User: The target is the ATP-cone domain of the vitamin B12-dependent ribonucleoside-diphosphate reductase from Pyrococcus furiosus: EKVMKRDGRIVPFDESRIRWAVQRAMWEVGIRDEKKLDEVVKSIVQRINELYDGKIPHIENIQDIVELELMRAGLFEVAKAYILYRKKKAEIR

The starting design is a 64-residue minibinder: SIEEYKREKREYRRRLRRLLRRFLESTDKEEKRRLLKEALEALVMIARLSIAIQEAEAARAASQ

Structure prediction before any mutation:
Amino acid sequence: EKVMKRDGRIVPFDESRIRWAVQRAMWEVGIRDEKKLDEVVKSIVQRINELYDGKIPHIENIQDIVELELMRAGLFEVAKAYILYRKKKAEIR
Amino acid sequence: SIEEYKREKREYRRRLRRLLRRFLESTDKEEKRRLLKEALEALVMIARLSIAIQEAEAARAASQ
Repeated sequence: EKVMKRDGRIVPFDESRIRWAVQRAMWEVGIRDEKKLDEVVKSIVQRINELYDGKIPHIENIQDIVELELMRAGLFEVAKAYILYRKKKAEIR
Repeated sequence: SIEEYKREKREYRRRLRRLLRRFLESTDKEEKRRLLKEALEALVMIARLSIAIQEAEAARAASQ
């Protein structure tokens, strides 16, 4: 399981980085629900596997999936916070 | 061609961003369901194009 970074590097897929990013977005909007966090992370990983099974997703593809799965789970303000965070990181680069 | 795949991927990513923006703006439950279905369909196309681009680039590099 690998991921392609924006600069073309291929690194190991790390589910905990996805979890941390979602958790941070949840904390930013005042949500402290570990069960919901675990459910969303599981659905994100499942979607990645469905779409890329055995292939290497680009980091931006993973981030798009995170946004969709947050919206599907009804976590609309969390999704907004995650999107804003992506924009802020892109601008610093 | 790789450039054609990249152009199509950009078009689907623009569509995805638009669909998700409309999703967040919508207050209609049925519209939200439809927008998510369309967004997932765009994600499928983006994934297929991303894989095709990676495979084409790898094949080109291997021939050098």

Where do they meet?

Advisor: Two binder helices lie across a mostly helical site. The target offers a hydrophobic strip of Leu51, Tyr52, Ile65, Leu68, Met71 and Phe76, bordered by acidic Glu60, Asp64 and Glu67 and basic Arg47, Lys55 and Arg72. All structures and binding effects here are computed, not measured.

User: What happens with Leu20 to Met in helix 1 and Ile46 to Val in helix 2?

Advisor: They give a predicted gain, and this variant becomes the best design so far. Leu20 rests against the target's Met71, while the longer, flexible methionine also reaches Leu68. Position 46 only grazes target Asn61 either way. Binder Leu40 shifts from target Arg47 to Leu68, and binder Leu43 picks up target Leu51. Closer hydrophobic packing may explain the gain, but neither replacement can be credited alone.

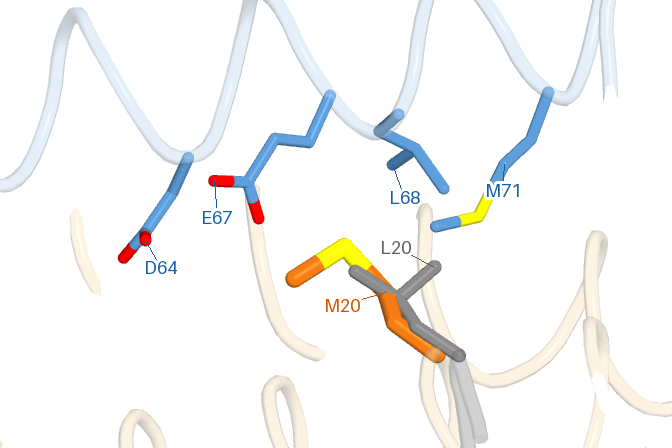
Leu20 to Met, with the old side chain gray, the new one orange, and target residues including Leu68 and Met71 blue. In every panel, a dashed line is a polar contact in that particular model; some don't hold up in repeat predictions, and the text doesn't count them.

User: Building on that, what about Arg13 to His, Lys29 to Pro and Glu41 to Arg?

Advisor: The set is predicted to be neutral and is not kept. In helix 1, Arg13 forms salt bridges with target Glu60 and Asp64 but lies near positive Arg86. Histidine hydrogen-bonds to Asp64 instead, so lost attraction and relieved repulsion may cancel. Positions 29 and 41 make no lasting contact with the target.

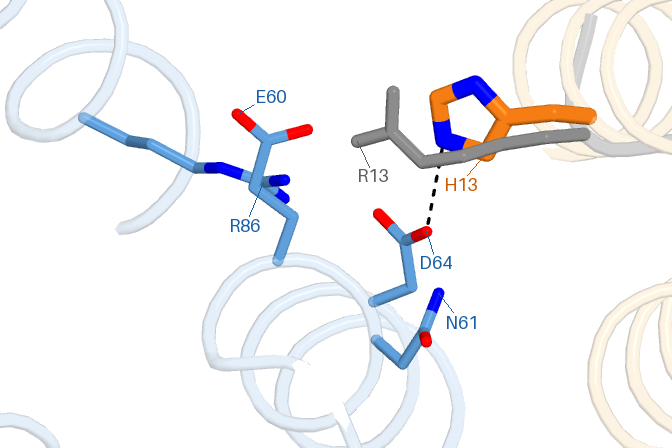
Arg13 to His beside target Glu60, Asp64 and Arg86.

User: And Leu24 to Trp with Leu36 to Glu?

Advisor: The modelled interaction gets much weaker. Leu24, in helix 1, touches target Met71, Phe76 and Lys80, and tryptophan loses Met71. In helix 2, Glu36 gives up target Leu68 while gaining Met71 and a salt bridge to Arg72. Added bulk and charge may disturb this hydrophobic patch, though their effects cannot be separated. Both leucines stay.

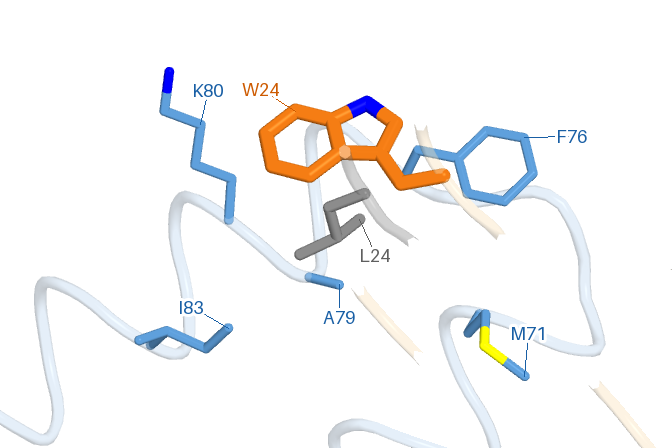
Leu24 to Trp near target Met71, Phe76 and Lys80.

User: How do Phe23 to Tyr, Ala39 to Phe and Gln54 to Trp fare?

Advisor: They bring a large predicted loss. Beforehand, Phe23 lies against target Met71 and Phe76, Ala39 meets target Leu68, and Gln54 hydrogen-bonds to the backbone of target Ile56. All three side chains grow, so crowding is plausible, but the variant cannot be placed reliably on the target, leaving its contacts unknown.

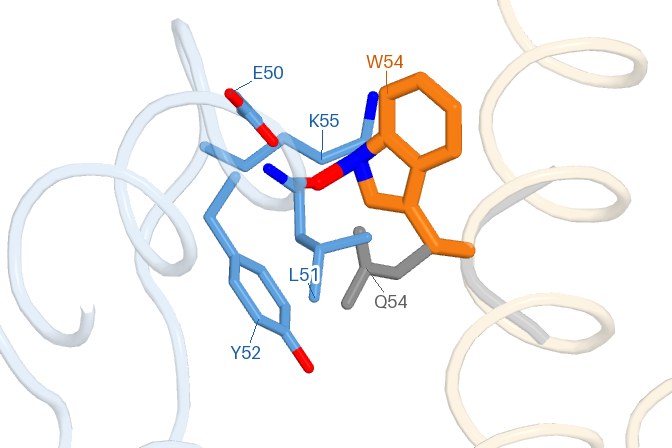
Gln54 to Trp, with the old binder overlaid on the new pose, near target Leu51, Tyr52 and Lys55.

User: What about Lys32 to Arg, Leu40 to Glu and Ala47 to Ser, all in helix 2?

Advisor: The modelled interaction is essentially unchanged, so none is carried forward. Glu40 retains contact with target Leu68 and adds a salt bridge to Arg72. Arg32 only brushes target Phe76, where lysine sits more closely. Ser47, still small, keeps alanine's contacts with target Leu51 and Tyr52.

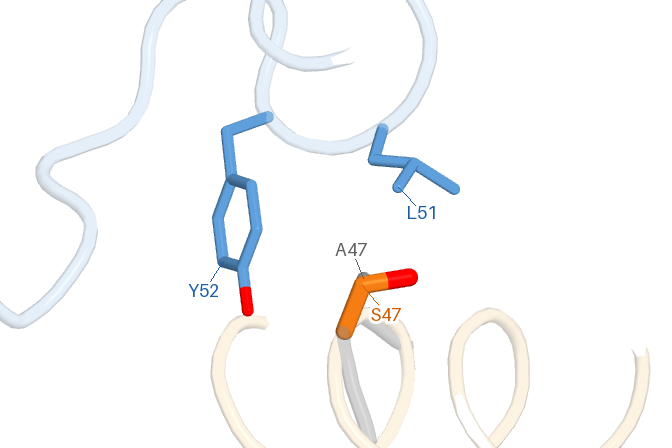
Ala47 to Ser beside target Leu51 and Tyr52.

User: And Leu40 to Lys, Ala52 to Ser and Gln54 to Arg?

Advisor: This variant is predicted to be neutral and is set aside. Lys40 leaves target Leu68 for the similarly charged Arg47. Arg54 preserves the backbone hydrogen bond and adds packing against target Met4 and Ile56, while binder Glu55 loses its salt bridge to target Lys55. These shifts may offset one another. Binder position 52 stays out of the interface.

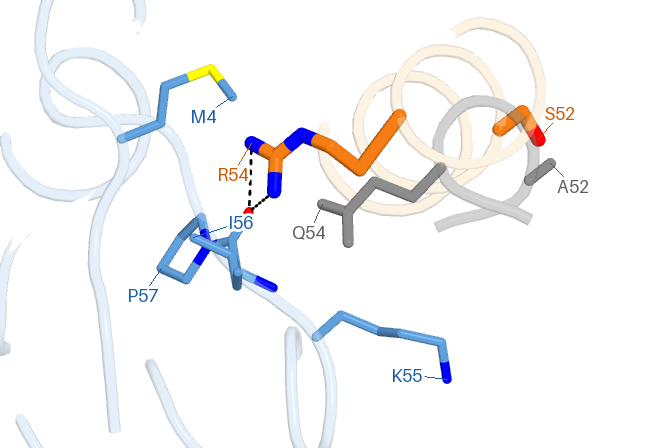
Gln54 to Arg and Ala52 to Ser, with target Met4, Lys55 and Ile56.

User: What do Met20 to Ile and Val44 to His do?

Advisor: There is no clear predicted gain or loss, and the best design so far stands. Isoleucine covers target Leu68 and Met71 as methionine does, and histidine takes over valine's contact with target Leu51. Both positions seem to allow some variety in shape.

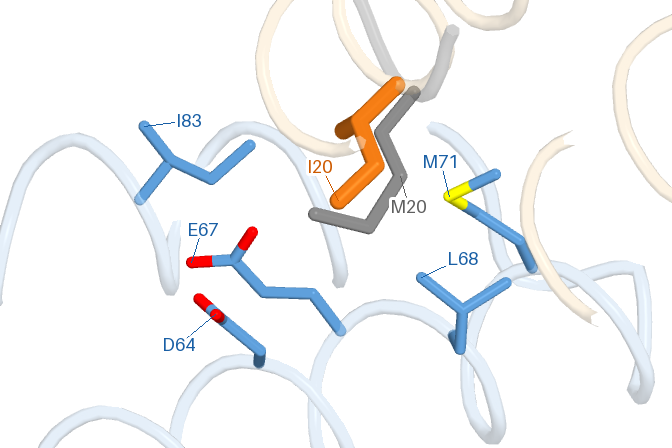
Met20 to Ile near target Leu68 and Met71.

User: How about Arg13 to Asn, Phe23 to Met and Gln54 to Trp?

Advisor: Together they are predicted to be strongly deleterious. Asn13 loses arginine's salt bridges and only skims target Asn61 and Asp64. Binder Arg17 also swaps its bridges to target Asp64 and Glu67 for one to Glu60. Met23 still meets target Met71 and Phe76, but Trp54 loses the hydrogen bond to target Ile56. Both variants containing Trp54 fare badly, which makes it a suspect without isolating it.

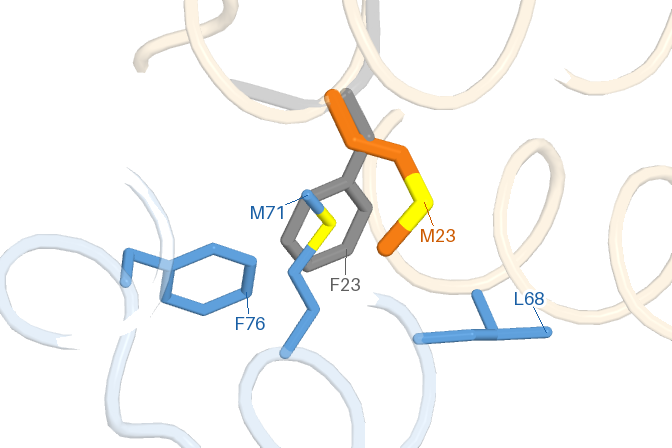
Phe23 to Met beside target Leu68, Met71 and Phe76.

User: What follows from Arg17 to Asn, Leu40 to Tyr and Ala47 to Phe?

Advisor: A large predicted loss follows. Asn17 no longer reaches target Asp64 and Glu67. Tyr40 lies against target Arg47, Leu68 and Arg72 and hydrogen-bonds to Glu69. Phe47 keeps target Tyr52 but trades Leu51 for Lys55, and binder Leu43 loses target Leu51 and Leu68. A ring in alanine's place may wedge the surfaces apart, although the other replacements could contribute.

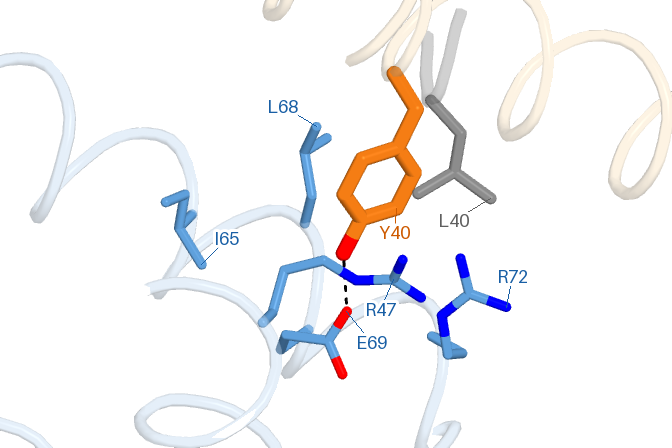
Leu40 to Tyr among target Arg47, Leu68, Glu69 and Arg72.

User: What does Arg17 to His do alone?

Advisor: It is predicted to be neutral, so arginine stays. This helix 1 position exchanges salt bridges to target Asp64 and Glu67 for a hydrogen bond to Asp64, and no longer puts a positive charge near target Arg86. As at position 13, a hydrogen bond seems enough at this mixed-charge edge.

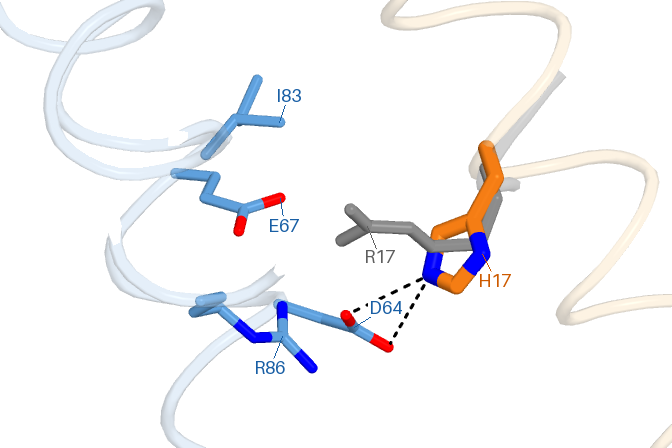
Arg17 to His near target Asp64, Glu67 and Arg86.

User: And Leu40 to Asp alone?

Advisor: The modelled interaction gets slightly stronger, making this the best design so far. Aspartate gives up leucine's contact with target Leu68 and forms salt bridges with both Arg47 and Arg72. Engaging both arginines probably helps, since Glu40 in the earlier neutral variant bridges only Arg72. The preference looks mild, as the Lys40 variant is tolerated too.

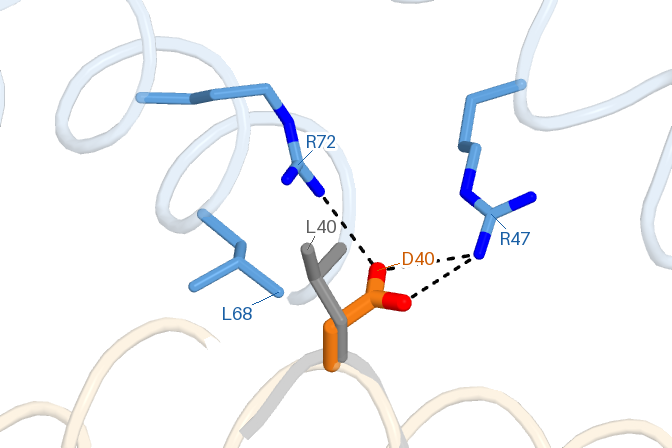
Leu40 to Asp with target Arg47, Leu68 and Arg72.

User: With Asp40 in place, what about Lys9 to Tyr, Arg13 to His and Leu49 to Asn?

Advisor: They yield a slight predicted gain, and all three join the best design so far. In helix 1, Lys9 hardly reaches target Asn61, whereas tyrosine hydrogen-bonds to it. His13 again replaces arginine's salt bridges with a hydrogen bond to target Asp64. Position 49 has no stable target contact before or after. Tyr9 is a plausible contributor, but no variant separates it from the others.

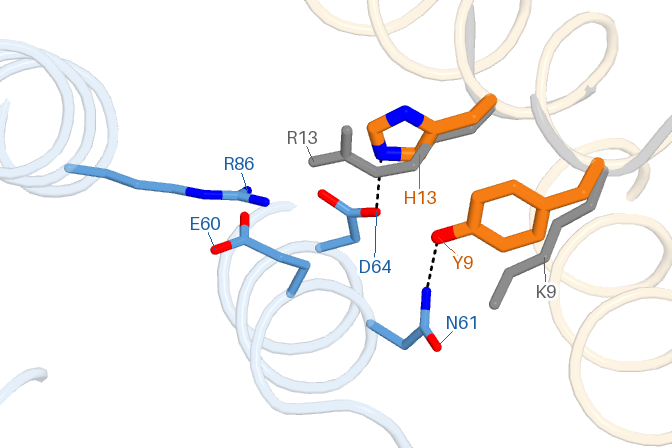
Arg13 to His and Lys9 to Tyr near target Glu60, Asn61 and Asp64.

User: How do Leu36 to Glu, Asp40 to Glu and Leu43 to Ile compare with that?

Advisor: The modelled interaction holds about level, and they are not adopted. Glu36 trades target Leu68 for a salt bridge to Arg72. Glu40 bridges both target arginines and touches Leu68, but approaches negative Glu69. Ile43 preserves leucine's contacts with target Leu51, Ile65 and Leu68. Since Glu36 is tolerated here, Trp24 becomes the likelier cause of their earlier joint loss.

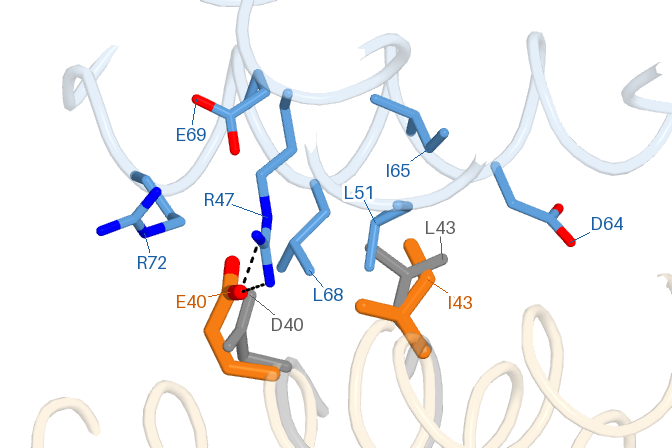
Leu43 to Ile and Asp40 to Glu among target Arg47, Leu51, Ile65, Leu68 and Arg72.

User: What about Tyr9 to Leu, Met20 to Leu and Leu24 to Trp?

Advisor: This variant is predicted to be strongly deleterious. Leu9 loses the hydrogen bond to target Asn61. Leu20 touches target Leu68 and Met71, whereas methionine now lies against Glu67 and Met71. Trp24 leaves target Phe76 and reaches Ala79 and Ile83. Tryptophan drops one of leucine's hydrophobic partners in both variants containing it, suggesting a poor fit, though it is never tested alone.

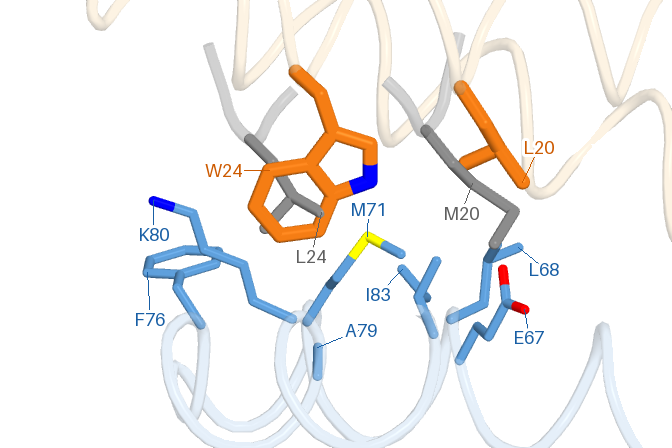
Leu24 to Trp and Met20 to Leu near target Leu68, Met71, Phe76 and Ile83.

User: And Leu43 to His?

Advisor: It causes a predicted loss, so leucine stays. From the middle of helix 2, histidine still meets target Leu51, Ile65 and Leu68, and adds Asp64. However, binder Leu36 and Ala39 lose target Leu68, and binder Asp40 loses its bridge to target Arg47. A polar ring probably suits this hydrophobic centre poorly and unsettles its neighbours.

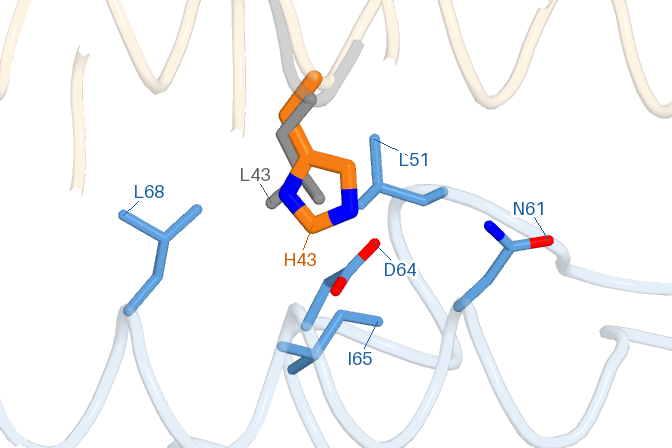
Leu43 to His among target Leu51, Asp64, Ile65 and Leu68.

User: Which design is best overall?

Advisor: The design combining Lys9 to Tyr, Arg13 to His, Leu20 to Met, Leu40 to Asp, Ile46 to Val and Leu49 to Asn shows a large predicted gain over the start, with a confidently modelled interface. Its sequence is: SIEEYKREYREYHRRLRRLMRRFLESTDKEEKRRLLKEADEALVMVARNSIAIQEAEAARAASQ

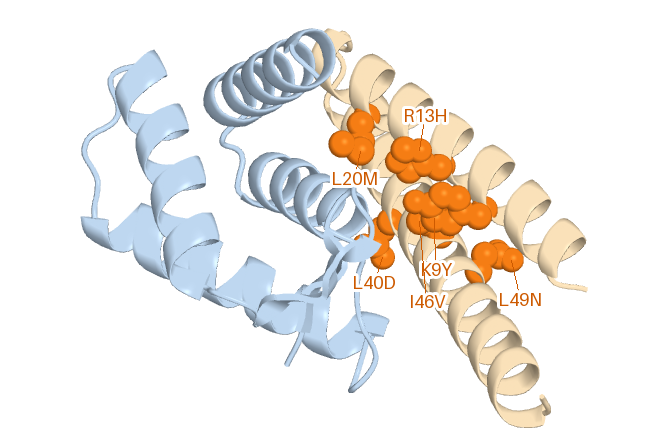
The whole final complex, with the target pale blue, the binder pale orange and side chains that differ from the start as orange spheres.

User: What does this target want from a binder?

Advisor: The predictions favor covering its hydrophobic strip with moderately sized nonpolar side chains. On the binder, that means leucine or isoleucine at 43, methionine or isoleucine at 20, and Phe23 and Leu24 over target Met71 and Phe76, with small residues at 39 and 47.

Around the rim, they favor an acid at binder position 40 between target Arg47 and Arg72, and arginine or histidine at 13 and 17 facing target Asp64. Glutamine or arginine at 54 can bond to the backbone of target Ile56, and tyrosine at 9 may help by reaching target Asn61.

They disfavor histidine at 43. Tryptophan at 24 or 54, phenylalanine at 39 or 47, and asparagine at 13 or 17 also look risky, though that evidence comes only from combined replacements.